Side-chain replacements in an antibody Fv against a PemK/MazF family toxin

The target is a type II toxin-antitoxin system PemK/MazF family toxin from Betaproteobacteria.

Target sequence: MYEAGSIVLIPFPFSDLSSSKRRPVLMLTTADARNDFIAMPLTSKPQPSPSLALTAGPLPEGGHLPLASWIKTDTAFSLSTTQVIKTLGRISEENRIYCVQQFCRYLRQGR

Starting Fv, numbered sequentially along each chain: VH: EVQLVQSGAEVKKPGASVKVSCKASGYRFRRPSIHWVRQAPGQGLEWMGRISRSSGRANYAQKFQGRVTMTRDTSISTAYMELSRLRSDDTAVYYCARLASWYWGQGTLVTVSS VL: QSVLTQPPSVSEAPRQRVTISCSGSSSNFGRMIDHWYQQLPGKAPKLLIYYDGDWQAGVSDRFSGSKSGTSASLAISGLQSEDEADYYCAAPGSNGIDYVFGGGTKLTVL

Predicted structure:
């Protein structure tokens, strides 16, 4: 179920109201042997570069994105599959690769 | 090396269907979609749709919705495009491709004539 | 839907430089025009320039690209008769569900 390119909902761990908030993240990788994966956050607030915009509606590998969103391609972090509440859908492999490349470019620049 | 090899040219009558195959060979660790693009004589490139090799999901250009079906058989690394209810303006060269890459099929001429 | 607009034709003398423009009708992609294809007469299209972030990949130093906003251009320097071809800009659509080609530009080397 947890394939690379999936958009999944996780609990929002640093909110003052942390128990009730959920946030979508992009899985850049599938889970490893310890059930960990690398993710990028999504936001409904328009973002400047580096980012990838997604429109609301059907996703190319299945599922549905309820709101127009931006993947923040300057941000990556590790999560456990035990934190996944549900899967919303999955982006194309081409766009997953684009997100990885944008992150690598961002890191090379050092900004 | 990745190659995309397409089935041979076809001559069809109006109202018929055509099914073009596209066999991928070579390294498969990166599995982008296979796209289908056609080009009528003297015209530009026209995107028809895509098929995901991993999920089997397809997306079609609105112009072809209802007439085109794209499928794949992962056991033989082959994608298919079937276009039904052919008419003379469907005469074109049909390409399969991994867009944003160097890998295009050689093209398949489909001629629709009465 | 998004449309990529190219001039239908351009021409220039041998050894000169030519620029082919491409402009998008929508900035909602979050991505710029990413690809240029060359199609020689009777041949399948060939990826000529592919942008990946700030990096450009091409097949020859004579071919270069630039992009800004929803516009891009292809420049060909040192024009040769074998550069006579059709040139297409292209970009993925929203969510990567579809793909858009420009209308194509016929290059004639005078």
């Amino acid at each position: 179920m947890y394939e690379a390119g999936s958009i999944v909902l996780i609990p929002f761990p640093f909110s003052d109201l942390s128990s009730s908030k959920r946030r979508p993240v992009l899985m850049l990788t599938t889970a490893d042997a310890r059930n960990d994966f690398i993710a990028m956050p999504l936001t409904s607030k328009p973002q400047p570069s580096p980012s990838l915009a997604l429109t609301a509606g059907p996703l190319p590998e299945g599922g549905h994105l309820p709101l127009a969103s931006w993947i923040k391609t300057d941000t990556a972090f590790s999560l456990s599959t035990t934190q996944v509440i549900k899967t919303l859908g999955r982006i194309s492999e081409e766009n997953r690769i684009y997100c990885v490349q944008q992150f690598c470019r961002y890191l090379r620049q050092g900004r | 090396e990745v190659q995309l090899v397409q089935s041979g040219a076809e001559v069809k009558k109006p109202g018929a269907s055509v099914k073009v195959s596209c066999k991928a060979s070579g390294y498969r660790f990166r599995r982008p979609s296979i796209h289908w693009v056609r080009q009528a004589p003297g015209q530009g490139l026209e995107w028809m749709g895509r098929i995901s090799r991993s999920s089997g999901r397809a997306n079609y250009a609105q112009k072809f919705q209802g007439r085109v079906t794209m499928t794949r058989d992962t056991s033989i690394s082959t994608a298919y495009m079937e276009l039904s209810r052919l008419r003379s303006d469907d005469t074109a060269v049909y390409y399969c491709a991994r867009l944003a890459s160097w890998y295009w099929g050689q093209g398949t001429l489909v001629t629709v004539s009465s | 839907q998004s449309v990529l607009t190219q001039p239908p034709s351009v021409s220039e003398a041998p050894r000169q430089r030519v620029t082919i423009s491409c402009s998008g009708s929508s900035s909602n992609f979050g991505r710029m025009i990413d690809h240029w294809y060359q199609q020689l007469p009777g041949k399948a299209p060939k990826l000529l320039i592919y942008y990946d972030g700030d990096w450009q990949a091409g097949v020859s130093d004579r071919f270069s690209g630039s992009k800004s906003g929803t516009s891009a251009s292809l420049a060909i320097s040192g024009l040769q008769s074998e550069d006579e071809a059709d040139y297409y800009c292209a970009a993925p659509g929203s969510n990567g569900i579809d793909y858009v080609f420009g209308g194509g530009t016929k290059l004639t080397v005078l």

All structures and outcomes here are computed predictions, plausible but untested by experiment.

Round 1. Phenylalanine goes in place of light-chain Asp54, which lies against target Arg105 and forms a salt bridge with it. Predicted binding is reduced, and the starting design remains the incumbent. The variant cannot be placed reliably on the target, so its contacts are unknown; losing the charge pair is a plausible cause.

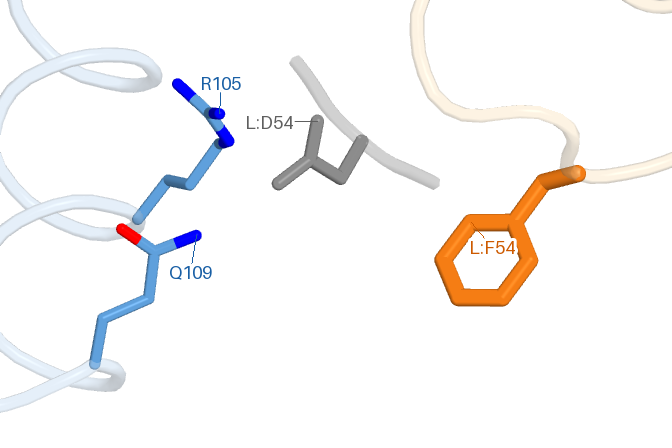
Phenylalanine (new, orange) in place of light-chain Asp54 (old, gray), overlaid on the earlier pose with target Arg105 and Gln109 (blue). The close-ups each come from a single predicted structure, whose polar contacts are dashed; some don't hold up in repeat predictions, and the text doesn't count them.

Round 2. Tryptophan is tried in place of the same light-chain Asp54, the partner of target Arg105. This variant is predicted to bind worse and is dropped. Its position is again uncertain, suggesting that an aromatic ring cannot substitute for the salt bridge in the starting design.

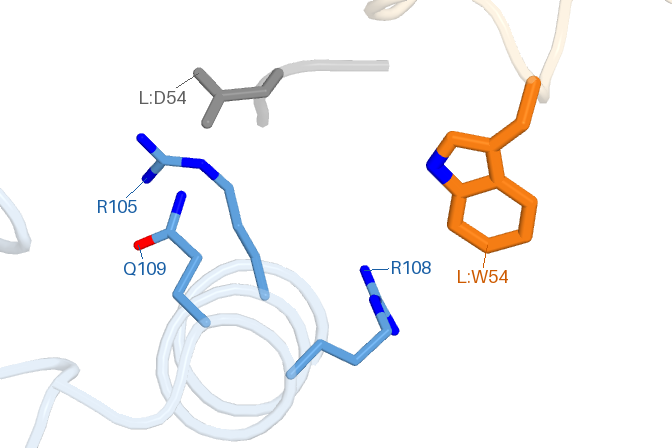
Tryptophan in place of light-chain Asp54, overlaid on the earlier pose with target Arg105, Arg108 and Gln109.

Round 3. Serine goes in place of heavy-chain Leu99, a CDR-H3 residue with no consistent target contact. The modelled interaction gets stronger, and this design becomes the incumbent. The serine sits against target Glu94, whose carboxylate probably suits a small polar neighbour better than a bulky hydrophobic one.

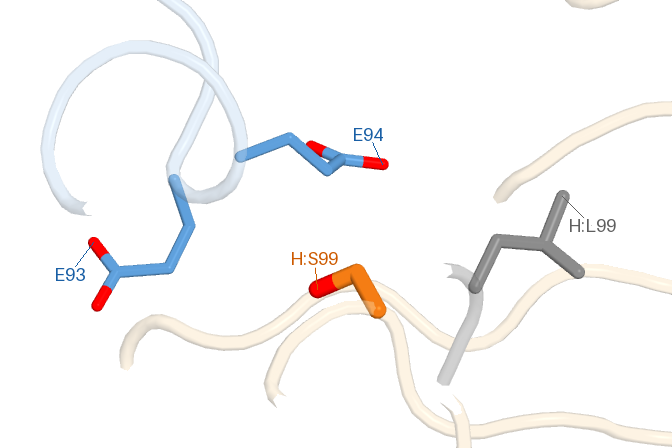
Serine in place of heavy-chain Leu99 near target Glu93 and Glu94, with the earlier binder overlaid on the new pose.

Round 4. The light chain receives arginine in place of Ile33, which has no stable contact, and phenylalanine in place of Asp54, which now only grazes target Gln101 and Arg105. Predicted affinity increases, and both are kept. Light-chain Arg33 rests against target Leu52 and Tyr98 and hydrogen-bonds to target Asn95, while the phenylalanine covers target Gln101 and Arg105. Light-chain Asp52 trades its salt bridge with target Arg105 for a hydrogen bond to target Tyr98. Broader packing may explain the gain, but neither replacement can be credited alone.

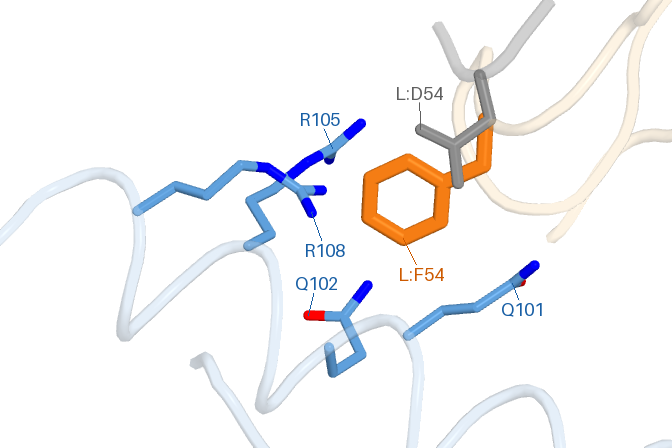
Phenylalanine in place of light-chain Asp54, with target Gln101, Gln102, Arg105 and Arg108.

Round 5. Aspartate goes in place of light-chain Gly53, which brushes target Arg105. Predicted binding is essentially unchanged, so the incumbent stays. The aspartate finds no lasting partner, which may explain the lack of benefit, and light-chain hydrogen bonds to target Ser51 and Tyr98 disappear.

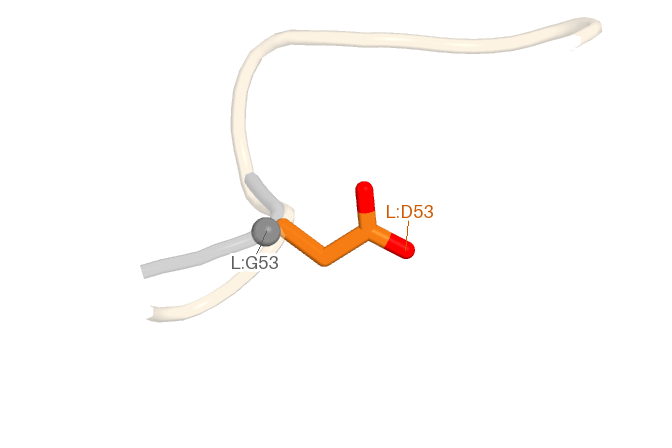
Aspartate in place of light-chain Gly53, with no target residue near enough to draw.

Round 6. The heavy chain takes threonine in place of Arg30, which has no steady partner, and arginine in place of Ser54, which hydrogen-bonds to target Arg90. The result is a predicted loss, and neither is retained. The new arginine forms a salt bridge with target Glu3 but lies close to target Arg90. Repulsion between the positive charges may be responsible, although the two replacements are not separated.

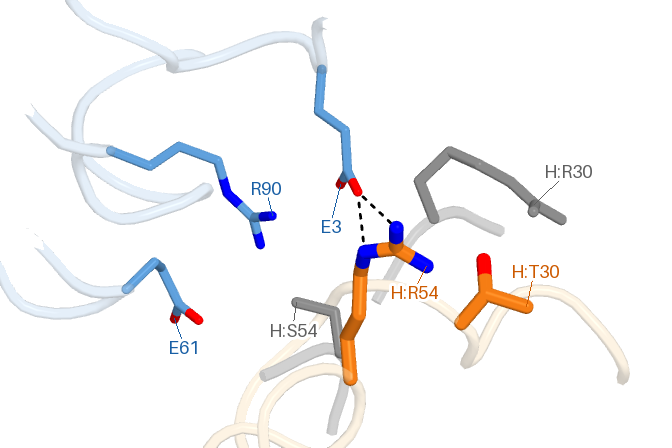
Arginine and threonine in place of heavy-chain Ser54 and Arg30, with target Glu3, Glu61 and Arg90.

Round 7. Lysine goes in place of heavy-chain Ser99, which touches and hydrogen-bonds to target Glu94. Predicted affinity decreases sharply, and the serine stays. No dependable pose emerges, despite the opposite charges of lysine and glutamate. Since serine also outperforms leucine, the position probably has little room for a large side chain.

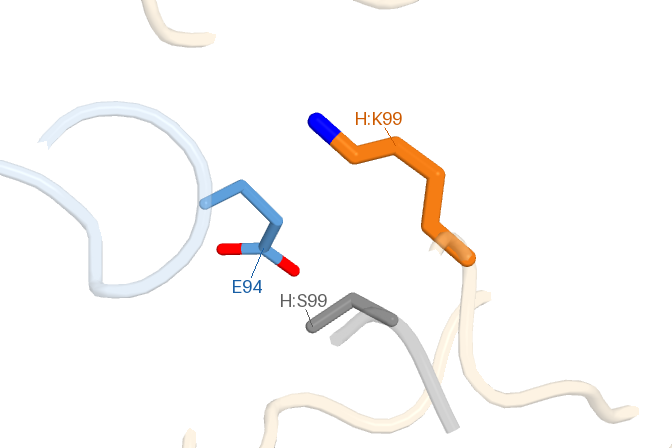
Lysine in place of heavy-chain Ser99, with target Glu94.

Round 8. Arginine is tried in place of heavy-chain His35, another hydrogen-bond partner of target Glu94. The modelled interaction gets weaker, leaving the incumbent in place. The arginine forms a salt bridge with that glutamate, but heavy-chain Ser99 no longer packs against it, and light-chain contacts with target Ser51 and Gln101 are lost. The longer side chain seems to disturb more than its charge repays.

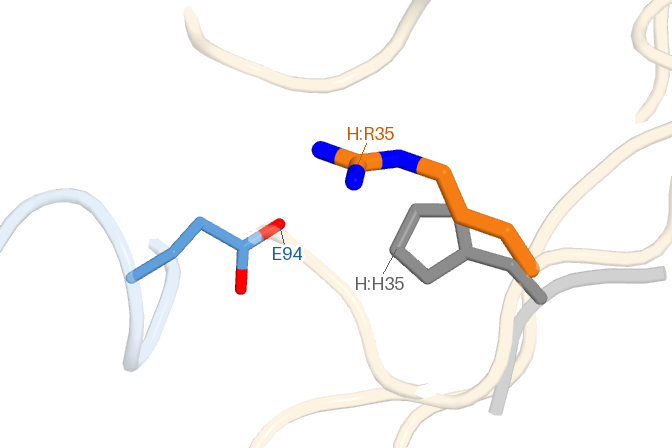
Arginine in place of heavy-chain His35, with target Glu94.

Round 9. Tyrosine goes in place of heavy-chain Ser55, which hydrogen-bonds to target Glu61. The design is predicted to bind worse and is set aside. The tyrosine makes no consistent contact. Although heavy-chain Ser33 picks up a bond to target Glu61, heavy-chain Arg53 now lies near the like charge of target Arg90, suggesting that the ring shifts the fit of CDR-H2 unfavourably.

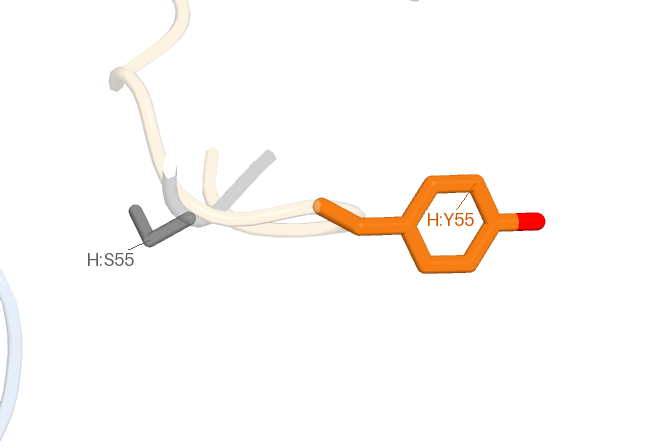
Tyrosine in place of heavy-chain Ser55, with the earlier binder overlaid on the new pose and no target residue within drawing range.

Round 10. Arginine goes in place of light-chain Phe54, which lies across target Gln101 and Arg105. Predicted affinity stays about level, and the phenylalanine is retained. The arginine only skims target Arg105, while heavy-chain Ser33 gains a hydrogen bond to target Glu94. The aromatic packing thus appears dispensable in this incumbent.

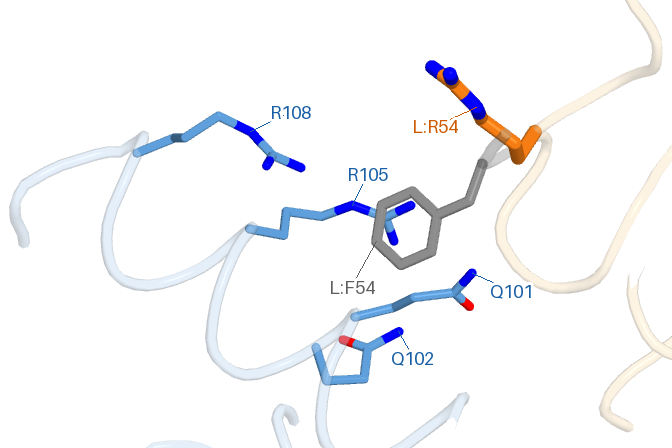
Arginine in place of light-chain Phe54, with target Gln101, Gln102, Arg105 and Arg108.

Round 11. Arginine in place of heavy-chain Ser54, the hydrogen-bond partner of target Arg90, is combined with aspartate in place of light-chain Gly53, which lightly touches target Arg105. Predicted binding is reduced, and the pair is dropped. Both form salt bridges, the arginine with target Glu93 and the aspartate with target Arg105. However, the arginine presses against target Arg90, and hydrogen bonds to target Glu94 and Ser51 vanish. As in round 6, charge repulsion is a likely but unproven cause.

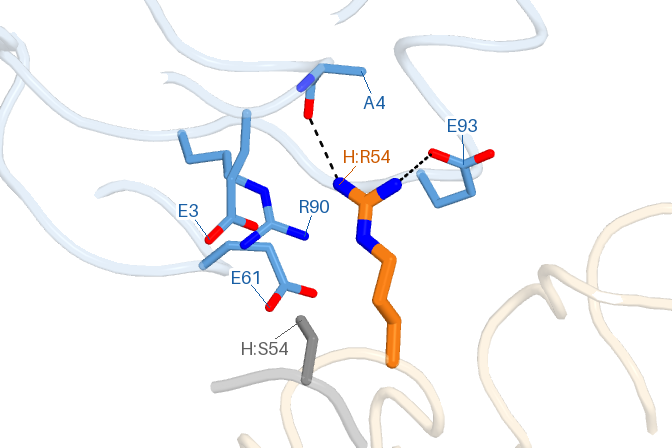
Arginine in place of heavy-chain Ser54, with target Glu3, Ala4, Glu61, Arg90 and Glu93.

Round 12. Isoleucine goes in place of light-chain Asp52, which hydrogen-bonds to target Tyr98 and Gln102 and, through its backbone, to target Arg105. Predicted affinity decreases, so the aspartate stays. The isoleucine merely rests against target Gln101. Its hydrocarbon side chain cannot form hydrogen bonds, which probably accounts for the loss.

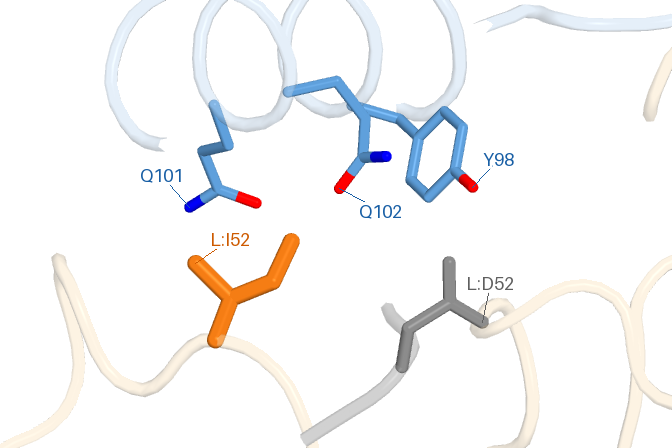
Isoleucine in place of light-chain Asp52 near target Tyr98, Gln101 and Gln102, with the earlier binder overlaid on the new pose.

Round 13. Arginine is tried in place of light-chain Gly96, a CDR-L3 residue in glancing contact with target Pro60, Ser92 and Asn95. A large predicted loss follows, and the incumbent stands. With no reliable pose, contacts cannot explain the result. The site may be too tight for arginine, or the loop may need glycine's flexibility.

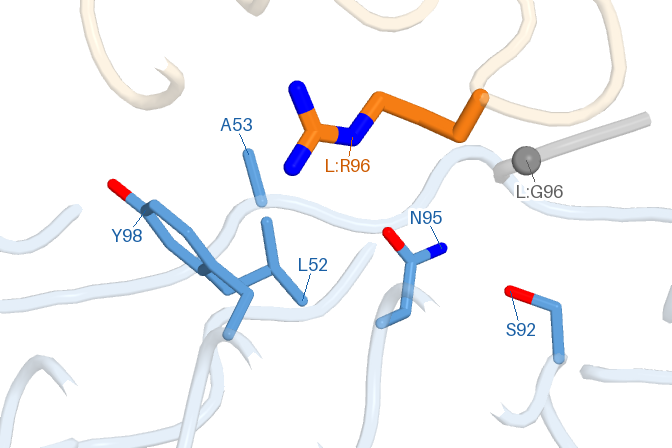
Arginine in place of light-chain Gly96, with target Leu52, Ala53, Ser92, Asn95 and Tyr98.

Round 14. The heavy chain receives threonine in place of Arg30, still without a stable contact, and tyrosine in place of Pro32, which just reaches target Glu93. Predicted binding is improved, and both are carried forward. The tyrosine packs against that glutamate, and heavy-chain Arg31 forms a salt bridge with it, though close to target Arg96. The threonine has no steady partner, and two hydrogen bonds to target Glu61 and one to target Glu94 are lost. Closer engagement of target Glu93 may outweigh these costs, but each replacement's share is unresolved.

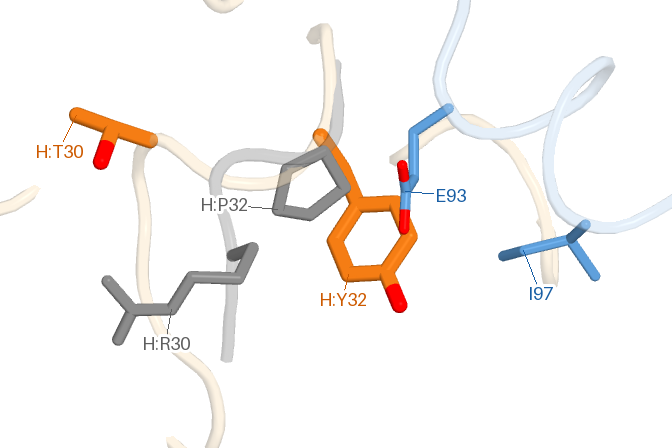
Tyrosine and threonine in place of heavy-chain Pro32 and Arg30, with target Glu93 and Ile97.

Round 15. Aspartate again goes in place of light-chain Gly53, which now has no consistent target contact. The design is predicted to bind better and becomes the incumbent. The aspartate holds target Arg105 through a salt bridge and a hydrogen bond from its own backbone. Other light-chain hydrogen bonds form to target Ser51 and Asn95, while light-chain Phe29 loses packing. The contrast with round 5 suggests that the intervening heavy-chain replacements position the aspartate to use its charge.

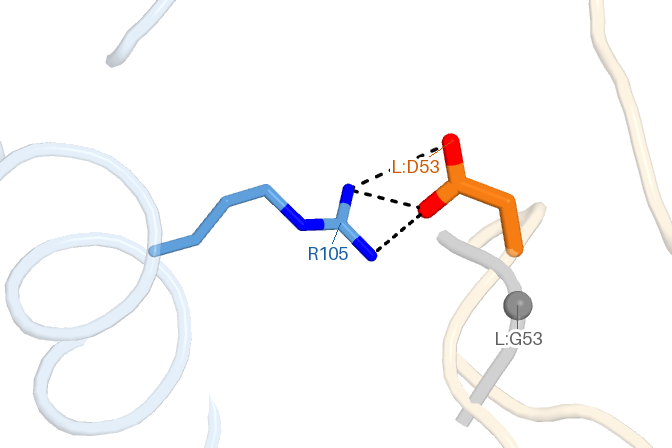
Aspartate in place of light-chain Gly53, with target Arg105.

Round 16. Serine goes in place of heavy-chain Arg31, which pairs with target Glu93 but sits near target Arg96. The modelled interaction is about as strong as before, and the arginine is kept. The serine scarcely reaches the glutamate, so the lost attraction and the relieved repulsion may roughly cancel.

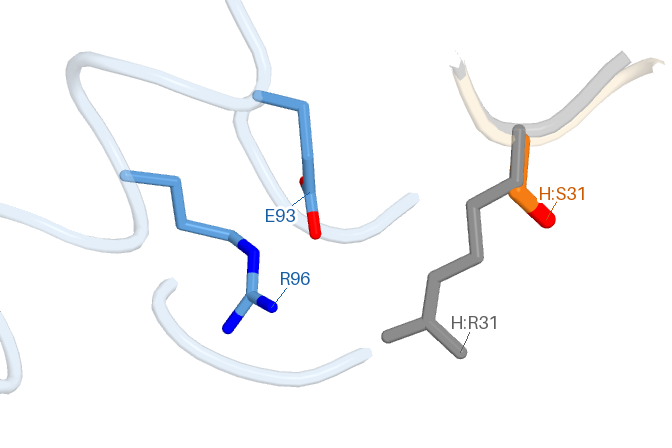
Serine in place of heavy-chain Arg31, with target Glu93 and Arg96.

The best design comes from round 15 and is predicted to bind far better than the start, with a confidently modelled interface. It carries heavy-chain Thr30, Tyr32 and Ser99 and light-chain Arg33, Asp53 and Phe54.

Final sequence: VH: EVQLVQSGAEVKKPGASVKVSCKASGYRFTRYSIHWVRQAPGQGLEWMGRISRSSGRANYAQKFQGRVTMTRDTSISTAYMELSRLRSDDTAVYYCARSASWYWGQGTLVTVSS VL: QSVLTQPPSVSEAPRQRVTISCSGSSSNFGRMRDHWYQQLPGKAPKLLIYYDDFWQAGVSDRFSGSKSGTSASLAISGLQSEDEADYYCAAPGSNGIDYVFGGGTKLTVL

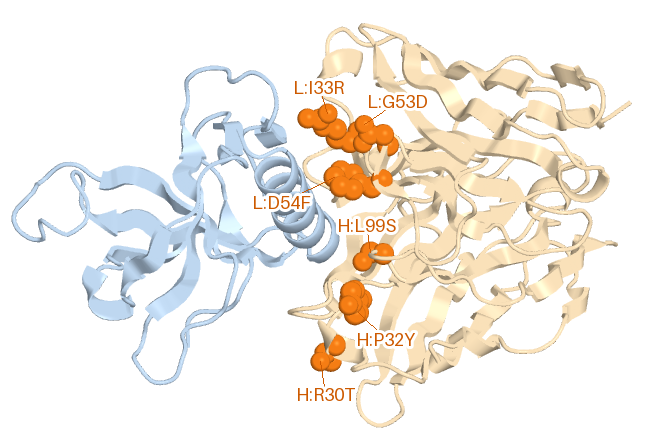
The final complex, with the target pale blue, the binder pale orange and side chains that differ from the start as orange spheres.

The predictions favour a binder that follows the target's helix from acidic Glu93 and Glu94 to basic Arg105. At the acidic end, heavy-chain Tyr32 and Arg53 offer a ring and a positive charge to target Glu93. Heavy-chain Trp102 and light-chain His35 hydrogen-bond to target Glu94, and heavy-chain position 99 is best kept small and polar. Further along, the preferred light chain has Arg33 and Tyr51 meeting target Tyr98, a hydrogen-bonding aspartate at 52, and an aspartate at 53 where it can reach target Arg105. Light-chain Phe54 adds packing, although arginine does about as well when tried against it.

Around target residues 54 to 61, the modelled interface relies on light-chain Asn95 for hydrogen bonds, light-chain Ile97 for hydrophobic packing and heavy-chain Arg50 for pairing with target Glu61. The predictions disfavour bulky side chains at heavy-chain 55 and 99 and light-chain 96, arginine at heavy-chain 35, and probably arginine at heavy-chain 54, beside target Arg90. A new salt bridge does not ensure a predicted gain when it comes with a nearby like charge or displaces existing contacts.